Mutations in a nanobody designed against a PucR helix-turn-helix protein

The target was a PucR C-terminal helix-turn-helix domain-containing protein from Actinomycetes.

Target sequence: MALLAEVPQDTVRGNADVAAIARIADDSPEDLETLGTYCATGSLRRAADLLHLHHSSVARHLEQTGKTLGIDLTEPTGLLRARLALTAWRLLDE

Starting nanobody, numbered sequentially rather than by an antibody scheme: EVQLVESGGGLVQPGGSLRLSCAASGFLFSLAILHWVRQAPGKGLEWIGRIVGRRSTKYAPSLKSLVTISRDNSKNTLYLQMNSLRAEDTATYYCVRSFSSQPPEGDGHWGQGTTVTVSS

Predicted complex (target, then binder):
């Protein structure tokens, strides 16, 4: 968190992953809420509980989000990339 | 458990302004899709608008120039600012948490509502 806040905002805005997150917020906010809740909990079950959805719906939205981002959210490196992009976007949204 | 508690309603003169608040708990507030909806006495539900994050807002076209939705994530509070109020704005106002950007039609989690009466 603190390290990302020191990156120039124009650099963050120009990042392709961050730009994709911004579009998801506008076009498919359900996918953004699902991604953010999954990132916060680390668990499909806990994310489903917080979202008040079945875990299969959470999994479906995460799959759609991964396709939109071009990131494999089932892989640890892919999830890290998505978490960083989401965190950077949330700092800009402040 | 999801809880939404609206406040700030009351009697307002025509032409006045009012800000409603919605205190929220039981879900991840900062990324939740949050709506304002109203229901005039004897009428159906009328969607006012919704917010995603702090900046992604959409409003009903007829209300776009008269209302502003905002949120304060540090207080888990959603706001509705209403200006140039008219008698037809008399209604019960609800905040709604719904897993959808589409206007809610009774689905999702609803507060108890706060009543605004616009009358001289």
């Amino acid at each position: 968190m603190a390290l990302l806040a020191e990156v120039p905002q124009d650099t963050v805005r120009g990042n392709a992953d961050v730009a994709a997150i911004a579009r998801i917020a506008d076009d498919s906010p359900e996918d953004l809420e699902t991604l953010g809740t999954y990132c916060a909990t680390g668990s499909l079950r806990r994310a489903a509980d917080l979202l008040h959805l079945h875990h299969s719906s959470v999994a479906r939205h995460l799959e759609q989000t991964g396709k939109t981002l071009g990131i494999d959210l089932t892989e640890p490196t892919g999830l890290l990339r998505a978490r960083l992009a989401l965190t950077a976007w949330r700092l800009l949204d402040e | 458990e999801v809880q939404l508690v609206e406040s700030g309603g009351g009697l307002v003169q025509p032409g006045g302004s009012l800000r409603l608040s919605c205190a929220a708990s039981g879900f991840l507030f900062s990324l939740a899709i949050l709506h304002w909806v109203r229901q005039a006495p004897g009428k159906g539900l009328e969607w006012i608008g919704r917010i995603v994050g702090r900046r992604s807002t959409k409003y009903a076209p007829s209300l776009k120039s008269l209302v502003t939705i905002s949120r304060d994530n540090s207080k888990n509070t959603l706001y509705l600012q209403m200006n140039s109020l008219r008698a037809e704005d008399t209604a019960t106002y609800y905040c709604v948490r719904s897993f959808s950007s589409q206007p809610p039609e009774g689905d999702g989690h609803w507060g108890q509502g706060t009543t605004v009466t616009v009358s001289s």

All structures and effects on binding described here came from computational prediction, and none was measured in a laboratory.

The first step was A32H, in CDR1, and this variant was predicted to bind far less avidly than the starting nanobody. The binder's Ala32 had only grazed target Glu33, yet with histidine there the complex could not be modelled reliably. The position may have had too little room for a ring. The starting nanobody remained the parent sequence, the best design so far and the basis for the next step.

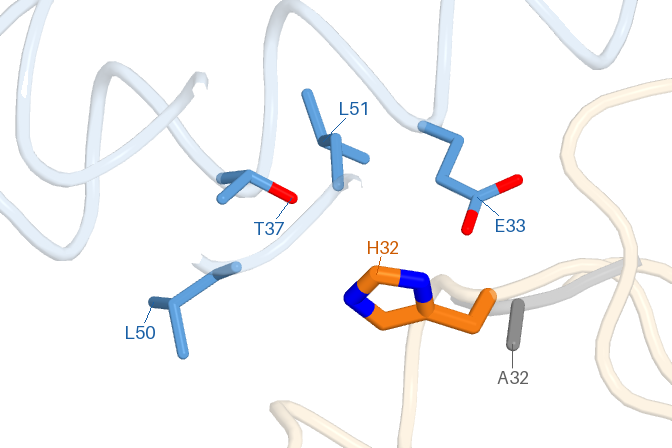
A32H is shown with the old side chain in gray, the new one in orange, and target Glu33, Thr37, Leu50 and Leu51 in blue. Throughout, dashed lines are the polar contacts of just the one model drawn; the text follows the consensus of the predictions, so the two can differ.

With V52I, in CDR2, the predicted affinity trailed that of the parent sequence. The binder's Val52 had rested against Pro29 in a target helix, whereas the isoleucine variant had no dependable placement. Isoleucine is only one methylene group larger, which suggested that the fit against the proline was already close. Valine was kept.

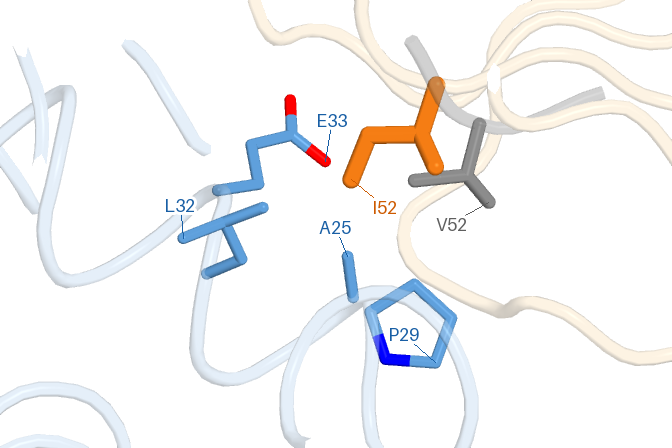
V52I is shown with target Ala25, Pro29, Leu32 and Glu33.

Introducing S56N, also in CDR2, gave tighter predicted binding. Serine and asparagine both hydrogen-bonded to target Asp26, so the contacts alone did not explain the gain, although the longer amide may have reached the carboxylate more comfortably. S56N was carried forward into the parent sequence.

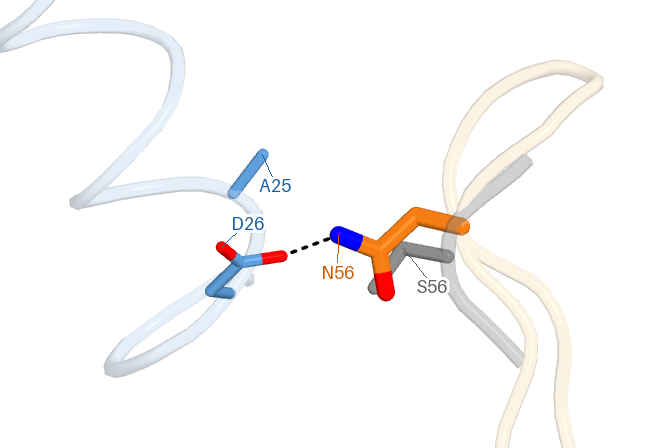
S56N appears beside target Ala25 and Asp26.

For S30V, in CDR1, modelled binding showed no clear movement in either direction. The binder's Ser30 had hydrogen-bonded to target Arg90. Valine leaned on that arginine instead, while the binder's neighboring Leu31 lost contact with it. The new packing apparently made up for what was lost, and the parent sequence kept serine.

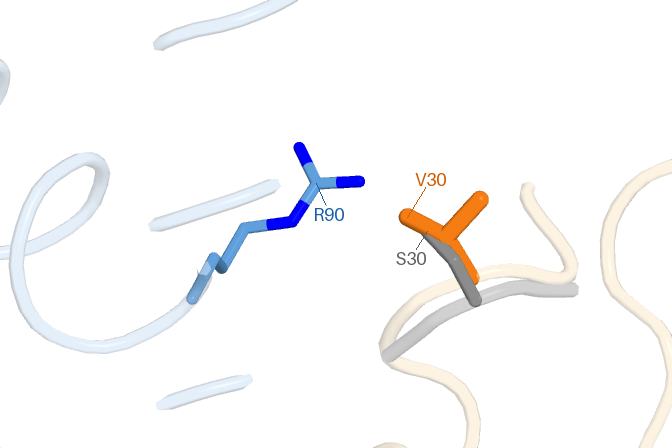
S30V is drawn with target Arg90.

Swapping in R54S, in CDR2, was expected to leave the nanobody about as good a binder as before. Its Arg54 had made a backbone hydrogen bond to target Asp93, and had lain against the terminal Glu94 and bonded to that residue's backbone. Serine gave up Glu94 but kept the backbone bond to Asp93, adding a side-chain hydrogen bond and close contact there. A positive charge thus seemed dispensable here despite the acidic partners. The mutation was not adopted at this step.

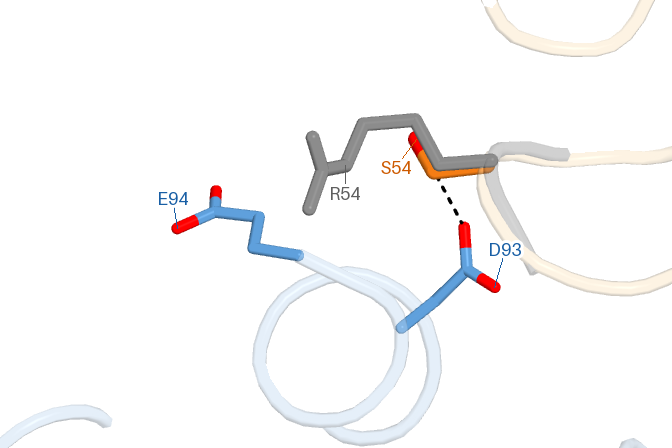
R54S is shown next to target Asp93 and Glu94.

The variant combining A32K, I33S, R55N and F99N was predicted to bind far less avidly than the parent sequence. In the parent, Ile33 had covered target Pro29 and Glu30, Arg55 had hydrogen-bonded to target Asp93 and Glu94, and Phe99 of CDR3 had sat among target Glu30, Leu51, Leu53 and His61. The variant gave no trustworthy complex and was dropped. Lost hydrophobic surface or crowding by lysine at the small Ala32 site could have contributed, but the effects could not be separated.

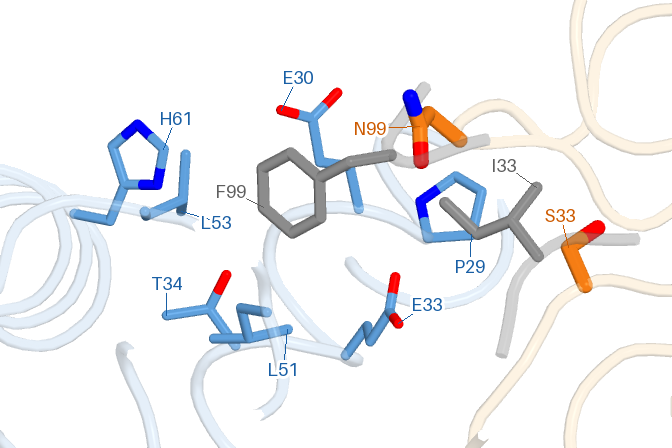
F99N and I33S are shown among target Pro29, Glu30, Glu33, Leu51, Leu53 and His61.

The computed affinity conferred by L31Y, in CDR1, roughly equalled that of the parent sequence. The binder's Leu31 had touched target Gly36 and Arg90, and the larger tyrosine extended this footprint to Glu33 and Leu86. Broader contact brought no evident benefit in this background, for reasons the contacts did not reveal, and leucine stayed.

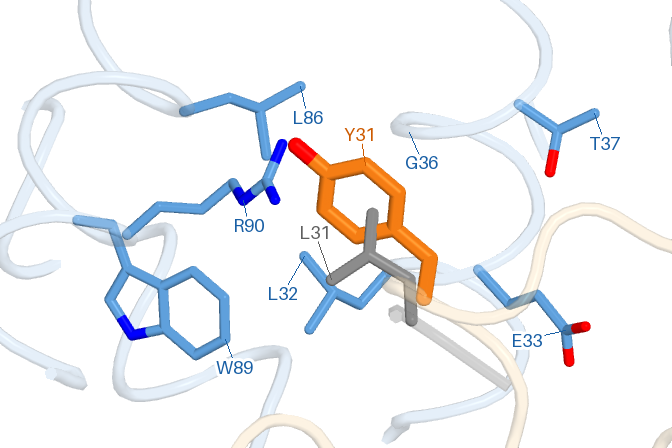
L31Y appears with target Leu32, Glu33, Gly36, Leu86, Trp89 and Arg90.

Introducing R97L, in CDR3, led to much looser predicted binding. The binder's Arg97 had formed a salt bridge with target Glu33 and a hydrogen bond to the backbone of target Leu51. Leucine can make neither, and the nanobody's position on the target became uncertain. A likely reading was that Glu33 needed a polar partner when the binder covered it. The mutation was rejected.

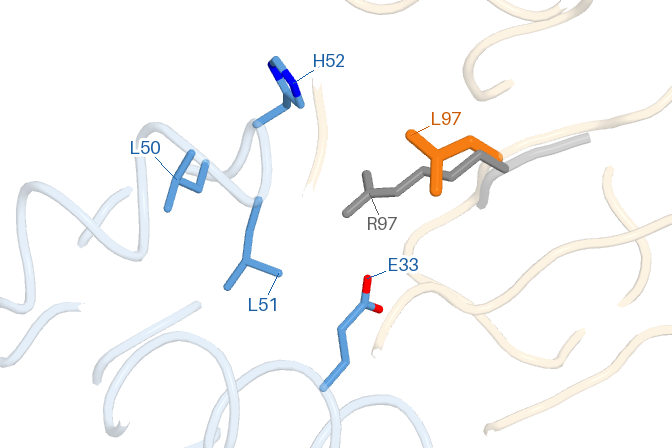
R97L is drawn with target Glu33, Leu50, Leu51 and His52.

For N56F, the direction of predicted binding was downward. The phenyl ring lay against target Ala25, Asp26 and Trp89, but it could not supply the hydrogen bond to Asp26 that both serine and asparagine had made from this binder position. That polar contact appeared to be worth more than the added nonpolar surface, and Asn56 was retained.

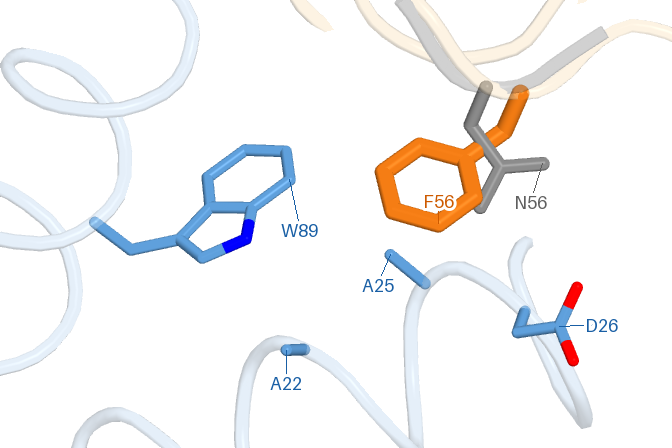
N56F is shown with target Ala22, Ala25, Asp26 and Trp89.

Swapping in I33Q, R54Q, R55Y and H109Y together was expected to leave a far weaker binder. Its Gln33 stayed on target Pro29 and made a backbone hydrogen bond to Glu33, but lost Glu30. In CDR2, Gln54 held no lasting contact, and Tyr55 lay against target Asp93 and Glu94 without the arginine's hydrogen bonds. The binder's Tyr109 met target His52 as histidine had, and its Lys58 gained a bond to the backbone of target Asp26. Losing the hydrogen bonds at the target's C-terminal end may have mattered, though no mutation was isolated. None was kept.

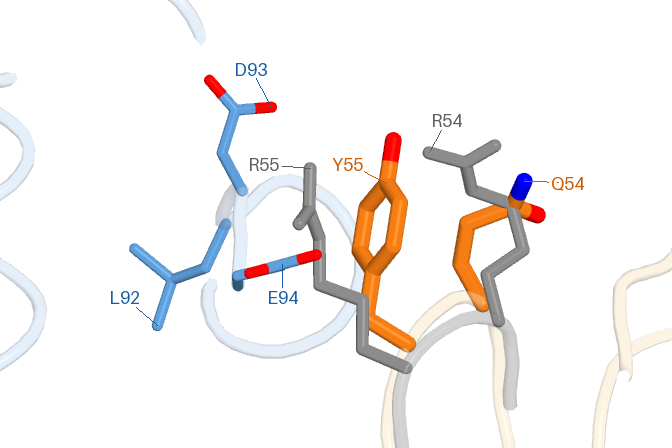
R55Y and R54Q appear beside target Leu92, Asp93 and Glu94.

The variant carrying A32Y, I33K, R55E and H109S was likely, by prediction, to bind far less avidly than the parent sequence. No convincing bound arrangement emerged. The mutations added bulk at binder position 32, put a charge where isoleucine had covered target Pro29, placed an acid near target Asp93 and Glu94, and removed the ring that had met target His52. Any of these could have hurt, and the set was discarded.

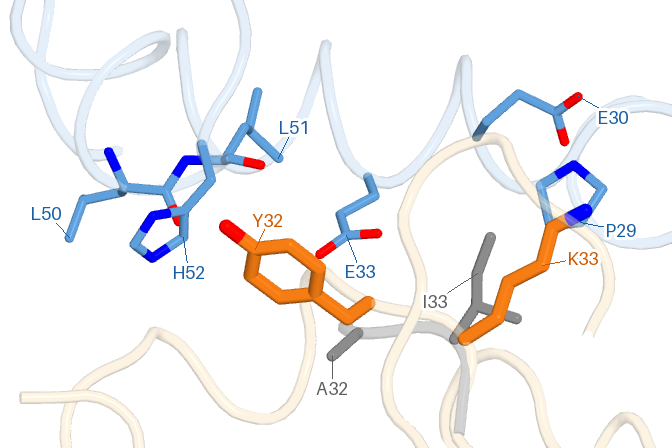
I33K and A32Y, with the variant laid onto the earlier design's pose, are shown near target Pro29, Glu30, Glu33 and Leu51.

The predicted affinity with F99S fell short of the parent sequence's. The binder's Phe99 had fitted among target Glu30, Leu51, Leu53 and His61, whereas serine only brushed Glu30, Glu33 and Leu53. As a single mutation, this gave more direct support to the idea that the partly hydrophobic patch needed a large nonpolar side chain to fill it. Phenylalanine stayed.

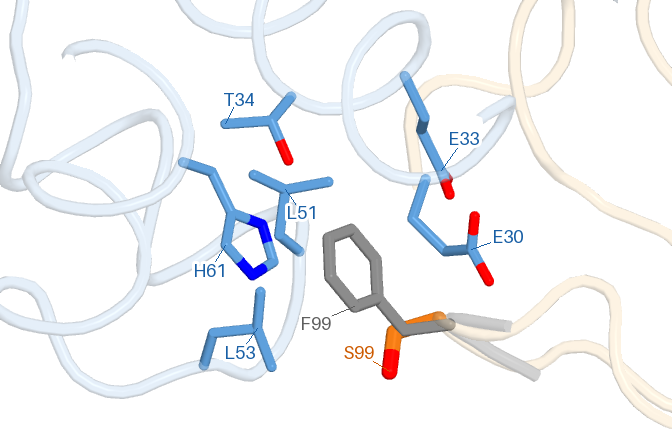
F99S is drawn among target Glu30, Glu33, Leu51, Leu53 and His61.

Introducing L28I, S30T, R54S and R97W together produced tighter modelled binding. The binder's Trp97 replaced the salt bridge to target Glu33 with a hydrogen bond and laid its ring against target Leu51 and His52, while its Phe99 gained contact with Glu33. In CDR1, Ile28 lightly touched target Thr37, Ala40 and Leu50, where leucine had rested on Thr37, and Thr30 skimmed target Arg90 without serine's hydrogen bond. The binder's Ser54 again bonded to target Asp93. Tryptophan's mix of polar and nonpolar contact was a plausible source of the gain, but only R54S had been tried alone, with little effect, so credit could not be assigned. All four mutations entered the parent sequence.

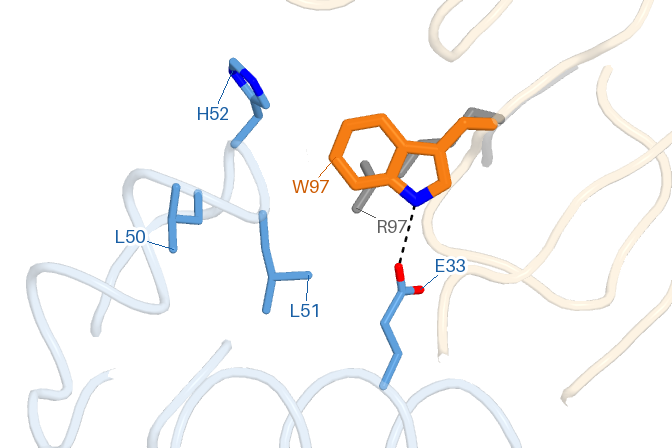
R97W is shown with target Glu33, Leu50, Leu51 and His52.

When L31Y was tried on this new parent sequence, predicted binding moved sharply upward. The binder's Leu31 had contacted target Gly36, Leu86 and Arg90. Tyrosine kept Gly36 and Leu86 and reached Leu32 and Trp89 in place of Arg90. Elsewhere, the binder's Asn56 lost a hydrogen bond to the backbone of target Ala25, and its Ser101 came away from target Pro29. In the earlier, neutral L31Y step, the ring had met the target's charged Glu33 and Arg90, so the intervening mutations may have let it settle into more hydrophobic surroundings. L31Y was carried forward.

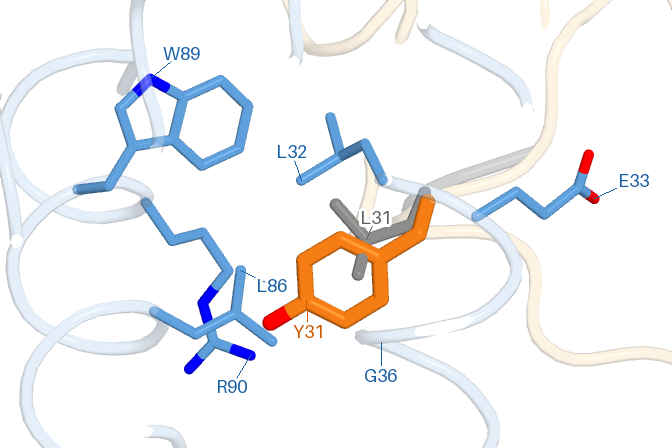
L31Y is drawn among target Leu32, Glu33, Gly36, Leu86, Trp89 and Arg90.

Swapping in W97Y was predicted to leave the nanobody a weaker binder. Tyrosine still hydrogen-bonded to target Glu33 and also pressed against it, but lost the indole's contacts with target Leu51 and His52. New contacts from the binder's Tyr31 to target Glu33 and Arg90, and from its Asn56 to the backbone of target Ala25, did not compensate. Reaching the target loop at Leu51 seemed to matter alongside bonding to Glu33, and Trp97 was retained.

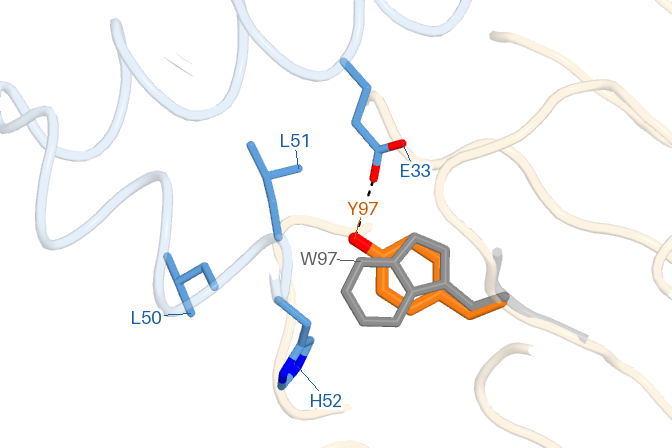
W97Y appears with target Glu33, Leu50, Leu51 and His52.

The I33W variant was expected to bind far less avidly than the parent sequence. The binder's Ile33 had lain on target Pro29 and Glu30, and with tryptophan the nanobody could not be placed with any certainty. The indole was probably too bulky for a site so close to the helix. Isoleucine was kept.

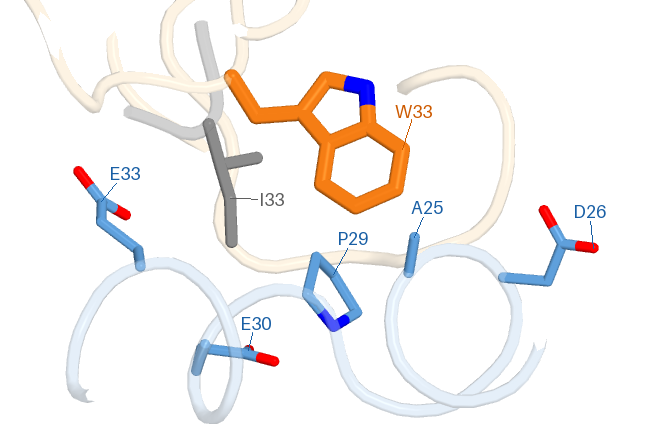
I33W is shown with target Ala25, Asp26, Pro29, Glu30 and Glu33.

The computed affinity conferred by Y31H, S54H, W97H and F99Q trailed far behind that of the parent sequence. The binder's His31 kept target Gly36 and Leu86 but lost Leu32 and Trp89, and its His54 left target Asp93 for Trp89 and Arg90. In CDR3, His97 retained only the hydrogen bond to target Glu33, and Gln99 traded the phenyl ring's packing for a bond to the backbone of target Leu51. New contacts from binder Ile28, Ile33 and Arg55 did not offset this. The combined loss of hydrophobic packing was a reasonable explanation, and the set was dropped.

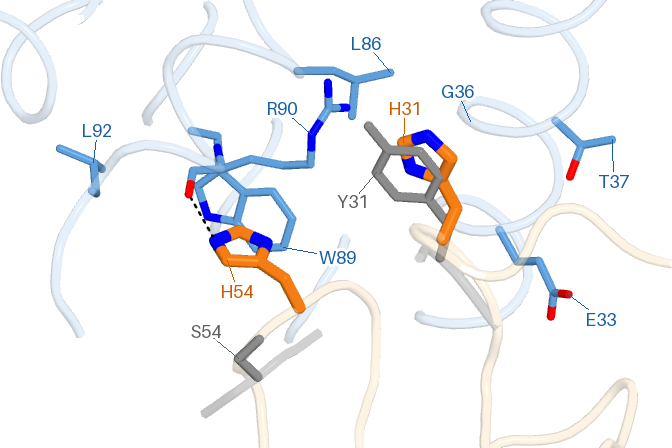
Y31H and S54H are drawn with target Glu33, Gly36, Leu86, Trp89, Arg90 and Leu92.

Introducing Y31Q, A32Y, I33K and F99N gave much looser predicted binding. No reliable complex was obtained, so the new contacts were unknown. The mutations replaced the binder's packing residues Tyr31, Ile33 and Phe99 with polar or charged ones and enlarged its Ala32, and their individual costs could not be told apart. The parent sequence was unchanged.

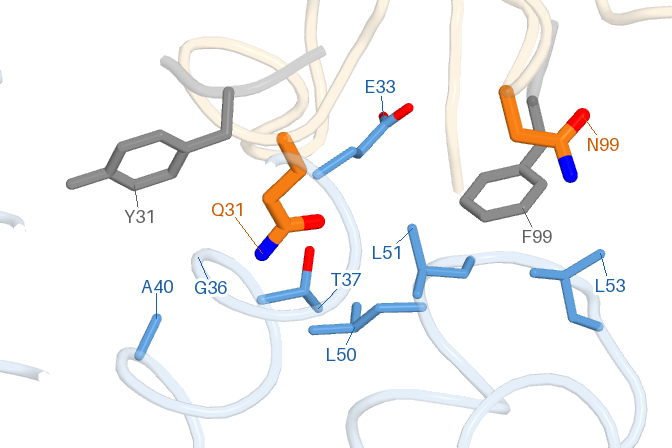
F99N and Y31Q, with the variant laid onto the earlier design's pose, appear near target Glu33, Gly36, Thr37, Leu51 and Leu53.

For Y31F, W97R, S101G and G106A together, modelled binding moved downward. The binder's Phe31 kept target Leu32, Gly36 and Leu86 but exchanged Trp89 for Glu33 and Arg90. Its Arg97 restored the salt bridge to target Glu33 and bonded to the backbone of Leu50 and Leu51, but lost His52. Further along CDR3, Phe99 came off target Glu33, Gly101 lacked serine's backbone hydrogen bond to target Glu30, and position 106 made no persistent contact before or after. The decline could not be traced to one mutation, and none was adopted.

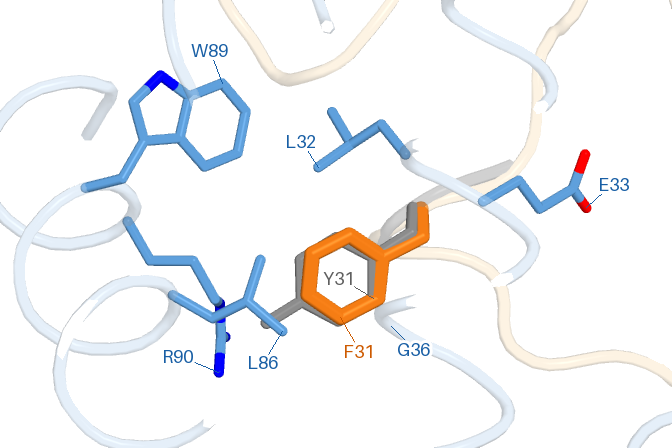
Y31F is shown among target Leu32, Glu33, Gly36, Leu86, Trp89 and Arg90.

The best design overall carried L28I, S30T, L31Y, R54S, S56N and R97W. It was predicted to bind far better than the starting nanobody, and its interface was modelled with confidence.

Final sequence: EVQLVESGGGLVQPGGSLRLSCAASGFIFTYAILHWVRQAPGKGLEWIGRIVGSRNTKYAPSLKSLVTISRDNSKNTLYLQMNSLRAEDTATYYCVWSFSSQPPEGDGHWGQGTTVTVSS

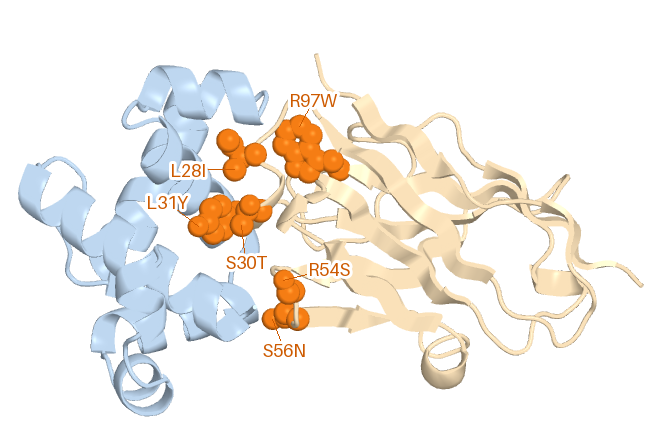
The whole final complex is shown with the target in pale blue, the binder in pale orange and the side chains that differ from the start as orange spheres.

The predictions favored an interface carried by aromatic side chains at binder positions 31, 97 and 99. Tyr31 covered target Leu32, Gly36, Leu86 and Trp89, although its advantage appeared only after positions 28, 30, 54 and 97 had changed. The binder's Trp97 offered a hydrogen-bond donor to target Glu33 while reaching Leu51 and His52, and its Phe99 filled the patch around target Leu51, Leu53 and His61. Around target Pro29, the preferred binder residues were the modest, branched Ile33 and Val52. The target's Asp26 and Asp93 were suited by hydrogen bonding from CDR2, with Asn56 at the former and Ser54 and Arg55 at the latter, and binder positions 30 and 54 tolerated some variation.

The predictions disfavored larger side chains at binder positions 32, 33 and 52, nonpolar replacements that removed the hydrogen bonds at 56 or 97, and a small polar residue at 99. Added contacts alone were a poor guide to predicted affinity, and a mutation that was neutral in one background could still be valuable in another.